# A minibinder for the recombinase NinB

The starting design is a 66-residue minibinder with three helices, the second and third lying against a mostly helical patch of the recombinase NinB.

Starting binder: MSREEMKREIRRLIRYLQRKYRDDPEIQEQLRKFEAEANDPEISEEYLEYILAFAKFAEKVVEIKQ

Target: MPSRVIRAPDDLAALGRLLFALERPFTVEWRKGADRSHAQNRLMWEWAGQFASQMGDRNAGEVQAEWKLTIGVPILRAENDAFRLFYDKALKPLAYPEKLAAMEYVPVTSQMTVPQMRAFMDAIQRQGAEQGVSLTDPEAAR

Predicted complex (target, then binder):
Amino acid sequence: MPSRVIRAPDDLAALGRLLFALERPFTVEWRKGADRSHAQNRLMWEWAGQFASQMGDRNAGEVQAEWKLTIGVPILRAENDAFRLFYDKALKPLAYPEKLAAMEYVPVTSQMTVPQMRAFMDAIQRQGAEQGVSLTDPEAAR
Amino acid sequence: MSREEMKREIRRLIRYLQRKYRDDPEIQEQLRKFEAEANDPEISEEYLEYILAFAKFAEKVVEIKQ
């Protein structure tokens, strides 16, 4: 689901042009304030690409799968009883490569709360710093 | 998918999962909780989508273990 943060009148104009071009019927939702979880999700995908480019041994999808499994899963297991129950019975016994493959189907980042997503992104940035990978937010200079 | 379509699919998946895990009281309790939450008329669409996504994940897991 695409989303946009409207910070200025030009953002609203761009949204109008997008909506005008969409095939009808469609549904639009809005809420007051910045959508930090969507912005962080876009940044996480941007960082996966940057990490993959600088390391060279994996593509962005593989990097993201590893982050979901090694960082995201522990966060959700600690704080989400339903996730922990099903993960521990079904995925935890699998070998590591099978766990990684399963990350395509596991609702990790899409189901995180805003604080959980922040903790996830902070851990990713820390890992990047530890491995000498430069992670930047291309939208931060705006 | 509309709210009502999501609720119908969640109920279908929960009944399927209840059969597959009939001997697991912890999973039965969690499925009952999800069913009650999905039937709440004030449930947010975001949480309804979460329940649906989790039910589909659980269905996939059952298929893998079969």
């Amino acid at each position: 689901m695409p989303s946009r943060v409207i910070r200025a009148p030009d953002d609203l104009a761009a949204l109008g042009r997008l909506l005008f071009a969409l095939e009808r019927p469609f549904t639009v939702e809005w809420r007051k304030g910045a959508d930090r979880s969507h912005a962080q999700n876009r940044l996480m995908w941007e960082w996966a690409g940057q990490f993959a480019s600088q390391m060279g041994d994996r593509n962005a999808g593989e990097v993201q799968a590893e982050w979901k499994l090694t960082i995201g899963v522990p966060i959700l297991r600690a704080e989400n009883d339903a996730f922990r129950l099903f993960y521990d019975k079904a995925l935890k016994p699998l070998a590591y490569p099978e766990k990684l493959a399963a990350m395509e189907y596991v609702p990790v980042t899409s189901q995180m709360t805003v604080p959980q997503m922040r903790a996830f992104m902070d851990a990713i940035q820390r890992q990047g710093a530890e491995q000498g990978v430069s992670l930047t937010d291309p939208e931060a200079a705006r | 998918m509309s709210r009502e379509e999501m609720k119908r699919e969640i109920r279908r998946l929960i009944r399927y999962l209840q059969r597959k895990y009939r001997d697991d009281p912890e999973i039965q309790e969690q499925l009952r909780k999800f069913e009650a939450e999905a039937n709440d008329p004030e449930i947010s669409e975001e949480y309804l989508e979460y329940i649906l996504a989790f039910a589909k994940f659980a269905e996939k897991v059952v298929e893998i273990k079969q």

On helix 3, binder F54, F57, A58 and V61 cover a nonpolar surface that includes target F86, A90, L91 and V106. Helix 2 rests on target A82 and L85, while binder D24 and E26 form salt bridges with target K89.

All structures and binding effects here are predictions, and experiments might disagree. Each design makes one replacement in the current lead, initially the starting binder.

## K56R

K56, on helix 3, has no lasting target contact. What does arginine do here?

Computed binding holds level, and the lead stands. R56 also finds no steady partner, which may explain the tie, although binder K60 now meets target Y105.

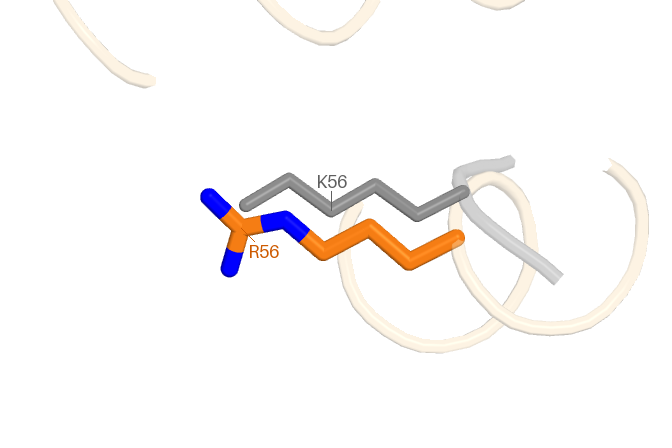
K56R, old side chain gray and new orange, has no target residue (blue in other close-ups) near enough to draw. These views use one predicted model apiece and draw its polar contacts as dashes; the description keeps to bonds found in a majority of the models.

## F57E

F57, on helix 3, lies against target L91, V106 and P107. How does glutamate fare?

It scores far below the lead, with no reliable binding arrangement. Trading a ring for a charge probably suits this nonpolar patch poorly.

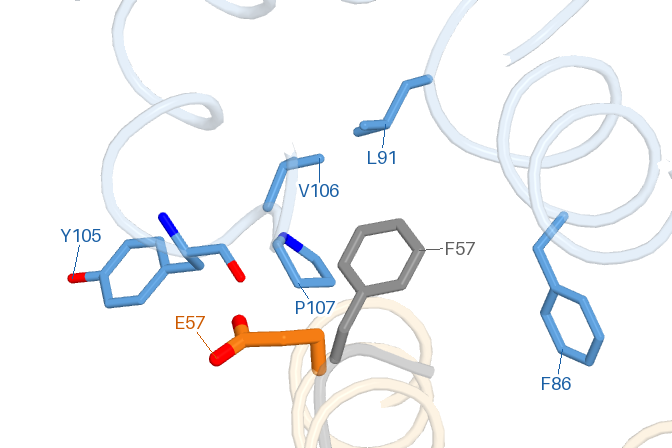
F57E is overlaid on the earlier pose beside target F86, L91, Y105, V106 and P107.

## E49Y

E49, on helix 3, lacks a regular target partner. Does tyrosine change anything?

The replacement is predicted to be neutral and is not kept. Y49 likewise appears to lie outside the interface.

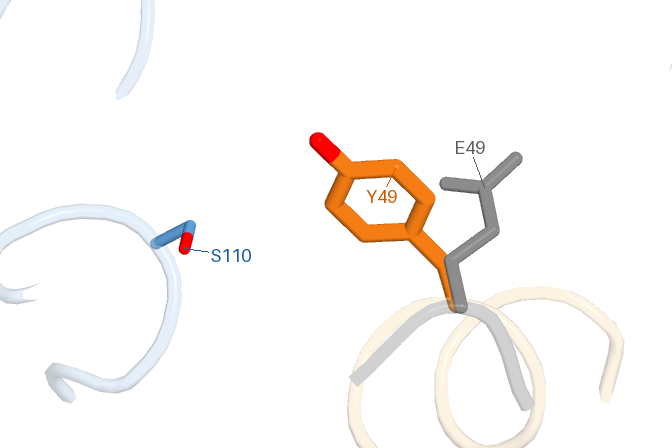
E49Y is shown with target S110.

## F34M

F34, on helix 2, rests on target A82. What happens with methionine?

The design ties with the lead, which stays. M34 only grazes A82, while binder Y50 shifts from target Q111 to T113 and binder A53 meets Q111. The ring seems dispensable.

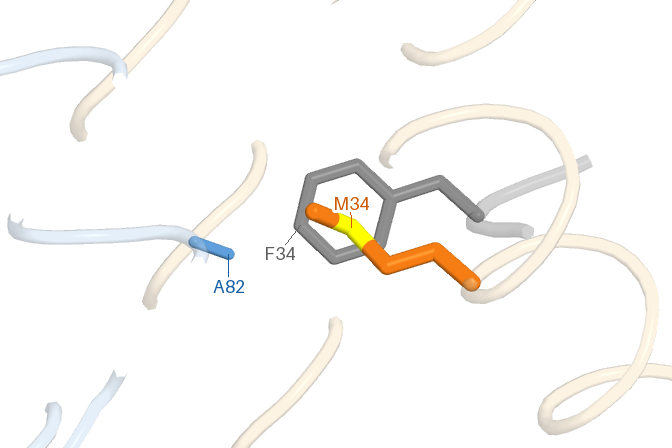
F34M appears beside target A82.

## E26Y

E26, on helix 2, touches target L85 and pairs with K89. How does tyrosine compare?

Computed binding goes down, and the binder's placement becomes uncertain. A likely cause is that tyrosine cannot form the salt bridge.

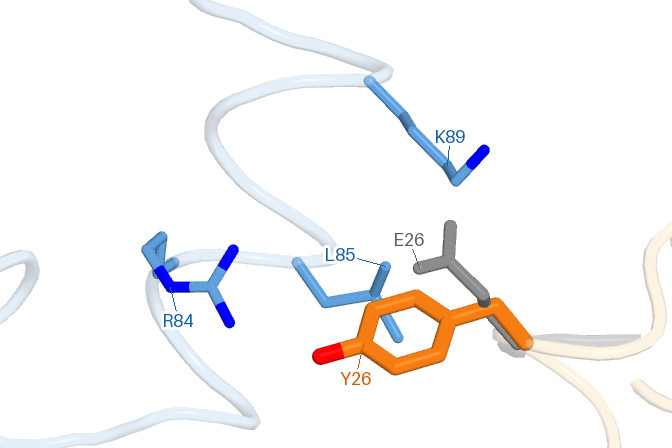
E26Y is overlaid on the earlier pose near target R84, L85 and K89.

## V61Y

V61, on helix 3, contacts target A90. What follows from tyrosine here?

It is predicted to be deleterious, and no dependable complex emerges. The ring may be too bulky for valine's space.

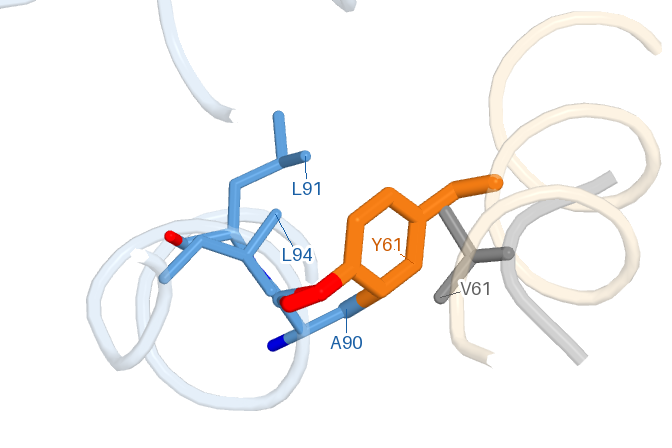
V61Y is drawn with target A90, L91 and L94.

## F54L

F54, on helix 3, sits against target A82, F83 and F86. Where does leucine score?

About level, so F54 stays. L54 reaches the same residues, suggesting that nonpolar bulk matters more than aromaticity.

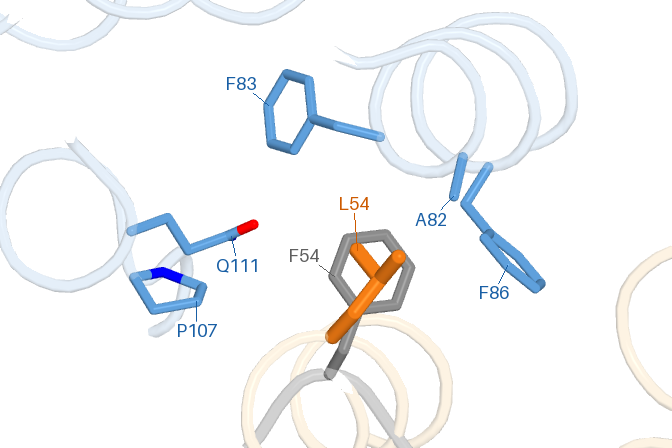
F54L appears among target A82, F83, F86, P107 and Q111.

## K60A

K60, on helix 3, has no persistent target contact in the lead. What does alanine do?

Computed binding goes up sharply, and this design becomes the current lead. A60 nestles against target V106, binder Y50 leans on target N80, and binder A53 takes over its contact with target Q111. Removing a long, charged side chain plausibly lets the helix settle against the nonpolar surface.

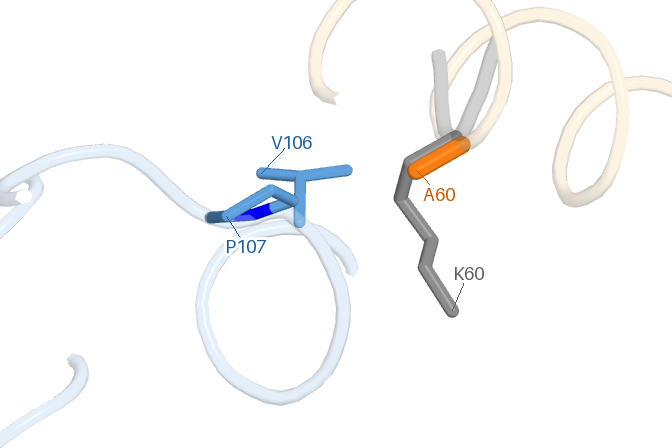
K60A is shown by target V106 and P107, with the old binder overlaid on the new pose.

## I27V

I27, on helix 2, touches target L85, F86 and K89 in the current lead. How does valine fare?

The design scores below the lead. V27 keeps the same partners, so the contacts do not explain the drop; perhaps the shorter side chain fits less snugly.

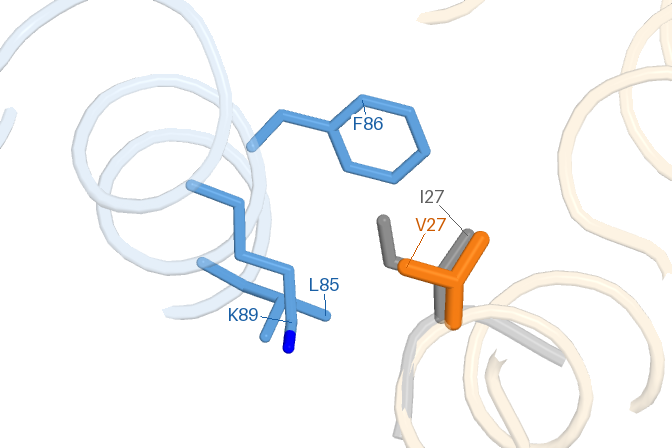
I27V appears with target L85, F86 and K89.

## E26N

E26 lies against target L85 and K89, forming a salt bridge with the latter. What is the effect of asparagine?

It is predicted to be strongly deleterious. N26 retains only L85, and binder D24, Y50 and A53 lose some packing, although binder L31 reaches target F86. Together with E26Y, this points to a need for negative charge opposite K89.

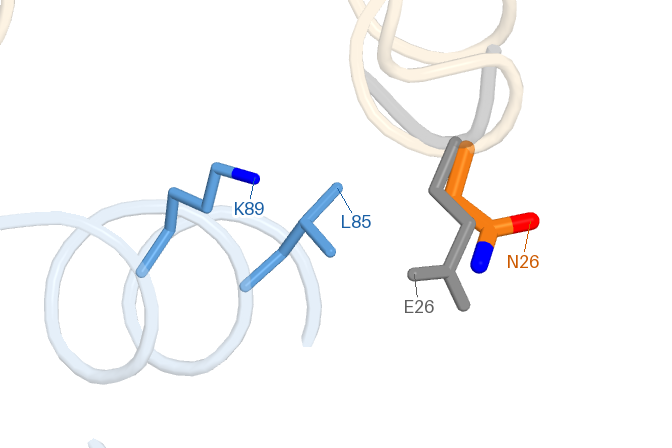
E26N is drawn beside target L85 and K89.

## Y50R

Y50, on helix 3, rests on target N80 and hydrogen-bonds to it. How does arginine compare?

Computed binding goes down steeply. R50 merely brushes target Q111, M112 and T113, and binder K65 loses its hydrogen bond to target A90. New contacts from binder A53 and F54 apparently cannot offset losing that bond and the hold on N80.

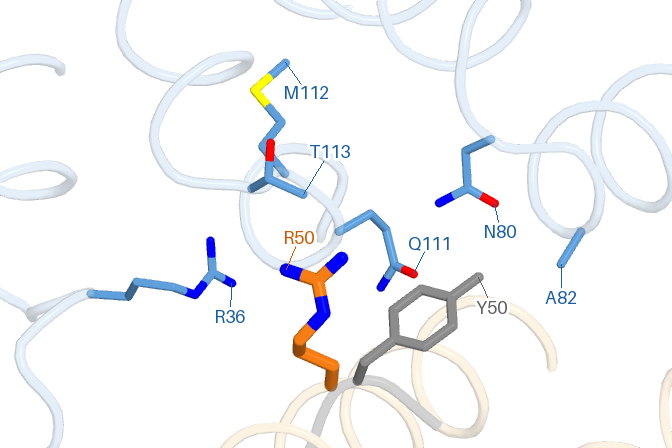
Y50R appears with target R36, N80, A82, Q111, M112 and T113.

## F34W

F34 still sits on target A82. What does tryptophan bring?

The design scores far below the lead. W34 adds target F86, and binder F54 and V61 gain contacts, but binder E26, Y50 and A53 each lose packing. Since methionine is tolerated in the starting design, the larger ring may be nudging the binder out of position.

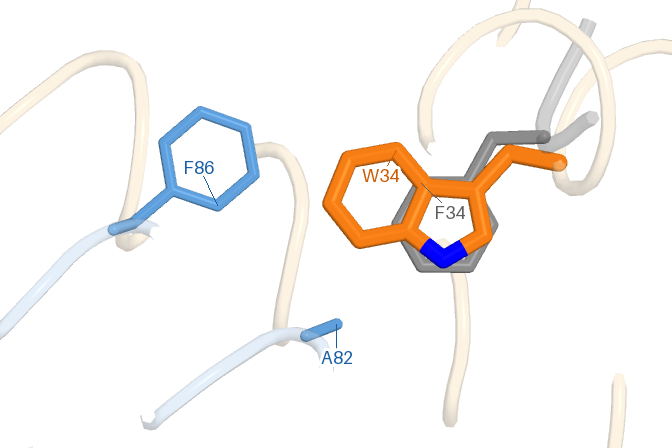
F34W is shown against target A82 and F86.

## A60W

A60 contacts target V106. What happens with tryptophan here?

The predicted effect is strongly deleterious. W60 trades V106 for target L91, A102 and Y105, while binder A53 leaves target S110 and Q111. Like lysine, tryptophan is probably too large for a close approach.

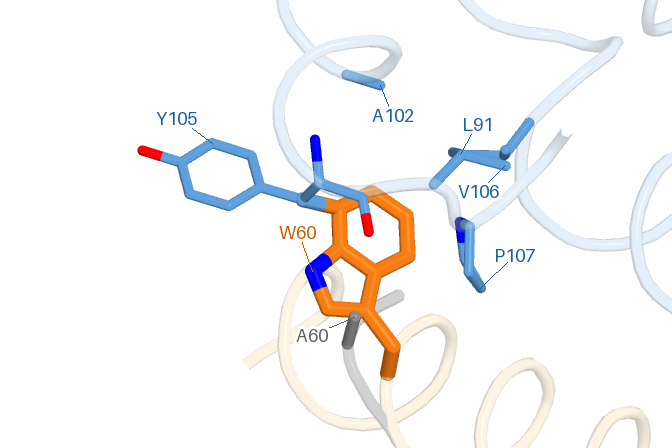
A60W appears among target L91, A102, Y105, V106 and P107.

## I64F

I64, near the end of helix 3, touches target A102. Where does phenylalanine score?

It scores above the lead, so I64F is carried forward with K60A. F64 spans target A101, A102 and Y105. This broader nonpolar contact seems to outweigh binder Y50 losing its hydrogen bond and packing with target N80.

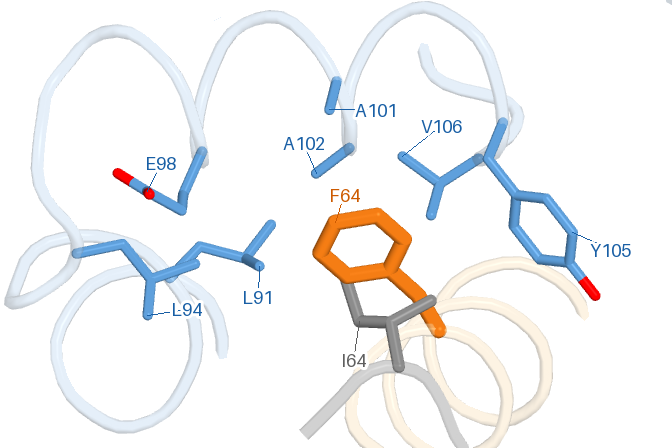
I64F is drawn with target residues including A101, A102 and Y105.

## E63Q

E63, on helix 3, hydrogen-bonds to target Y105. Does glutamine make a difference?

Computed binding is essentially unchanged, and E63 stays. Q63 makes the same bond, which apparently needs no charge.

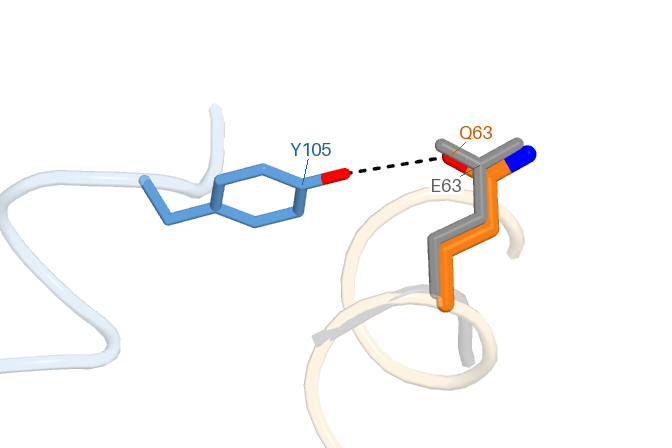
E63Q is shown beside target Y105.

## Y50R on K60A + I64F

In the current lead, Y50 only skims target N80, A82 and Q111. How does arginine fare in this setting?

It is predicted to be neutral and is not adopted. R50 just grazes target T113. The replacement that was costly earlier probably has little to break now that the N80 bond is gone.

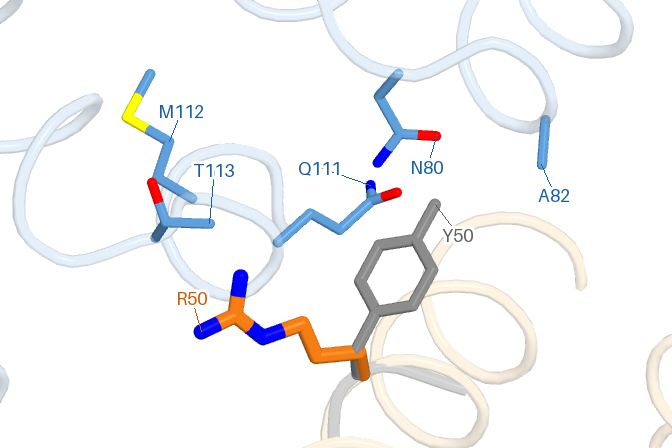
Y50R appears near target N80, A82, Q111, M112 and T113.

## K65D

K65, near the binder's C-terminus, hydrogen-bonds to the backbone of target A90. What does aspartate do?

Computed binding goes down. D65 has no stable partner, and binder A53 slips off target Q111. The likely reason is that aspartate cannot donate a hydrogen bond to a backbone carbonyl.

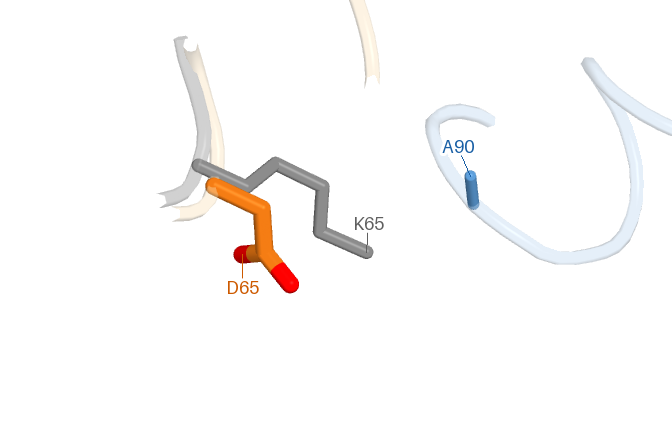
K65D is drawn with target A90.

## K56W

K56 now lightly touches target P107. How does tryptophan compare?

It scores level with the lead, which is retained. W56 makes the same glancing contact, consistent with a peripheral position.

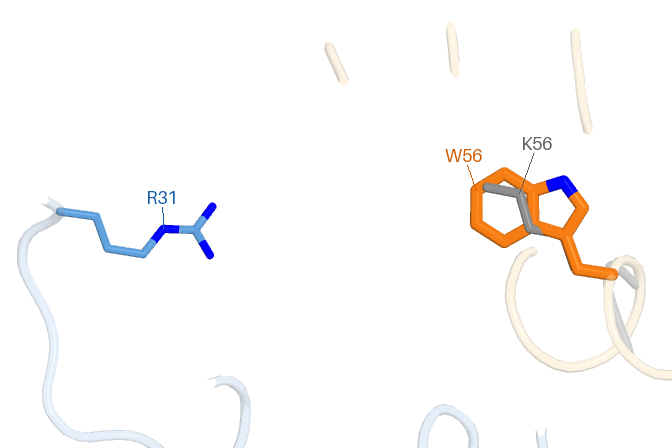
K56W is shown with target R31.

## K60A + I64F

The best design carries K60A + I64F. It scores far above the start, with a confidently predicted interface.

Final binder: MSREEMKREIRRLIRYLQRKYRDDPEIQEQLRKFEAEANDPEISEEYLEYILAFAKFAEAVVEFKQ

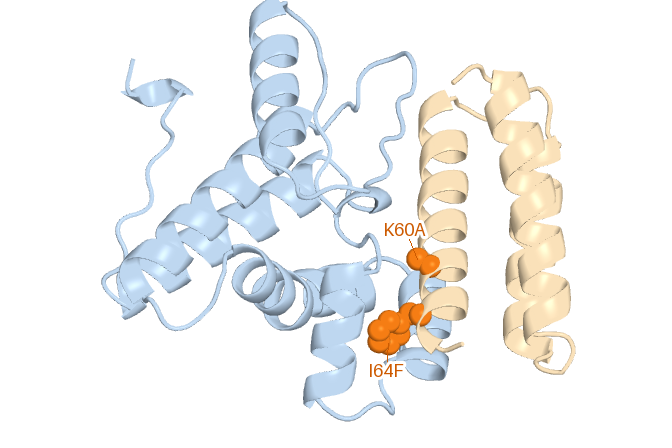
The final complex shows the target in pale blue and the binder in pale orange, with A60 and F64 as orange spheres.

## What NinB wants from a binder

The predictions favor a nonpolar face on helix 3, with binder F54, F57 and V61 covering the patch around target F86, L91 and V106. Leucine also serves at 54, but glutamate at 57 and tyrosine at 61 are disfavored. Size matters by position: a small residue suits binder 60, while a phenyl ring suits 64, against target A101, A102 and Y105.

On helix 2, the predictions prefer isoleucine to valine at 27 and an acidic E26 opposite target K89. They also favor a hydrogen-bond donor at binder 65 for the target A90 backbone. Binder 49, 56 and 63 tolerate the replacements tried, and Y50 seems to matter only while it engages target N80.

Avoid tryptophan at binder 34 and 60, where it touches more of the target yet sharply lowers computed binding.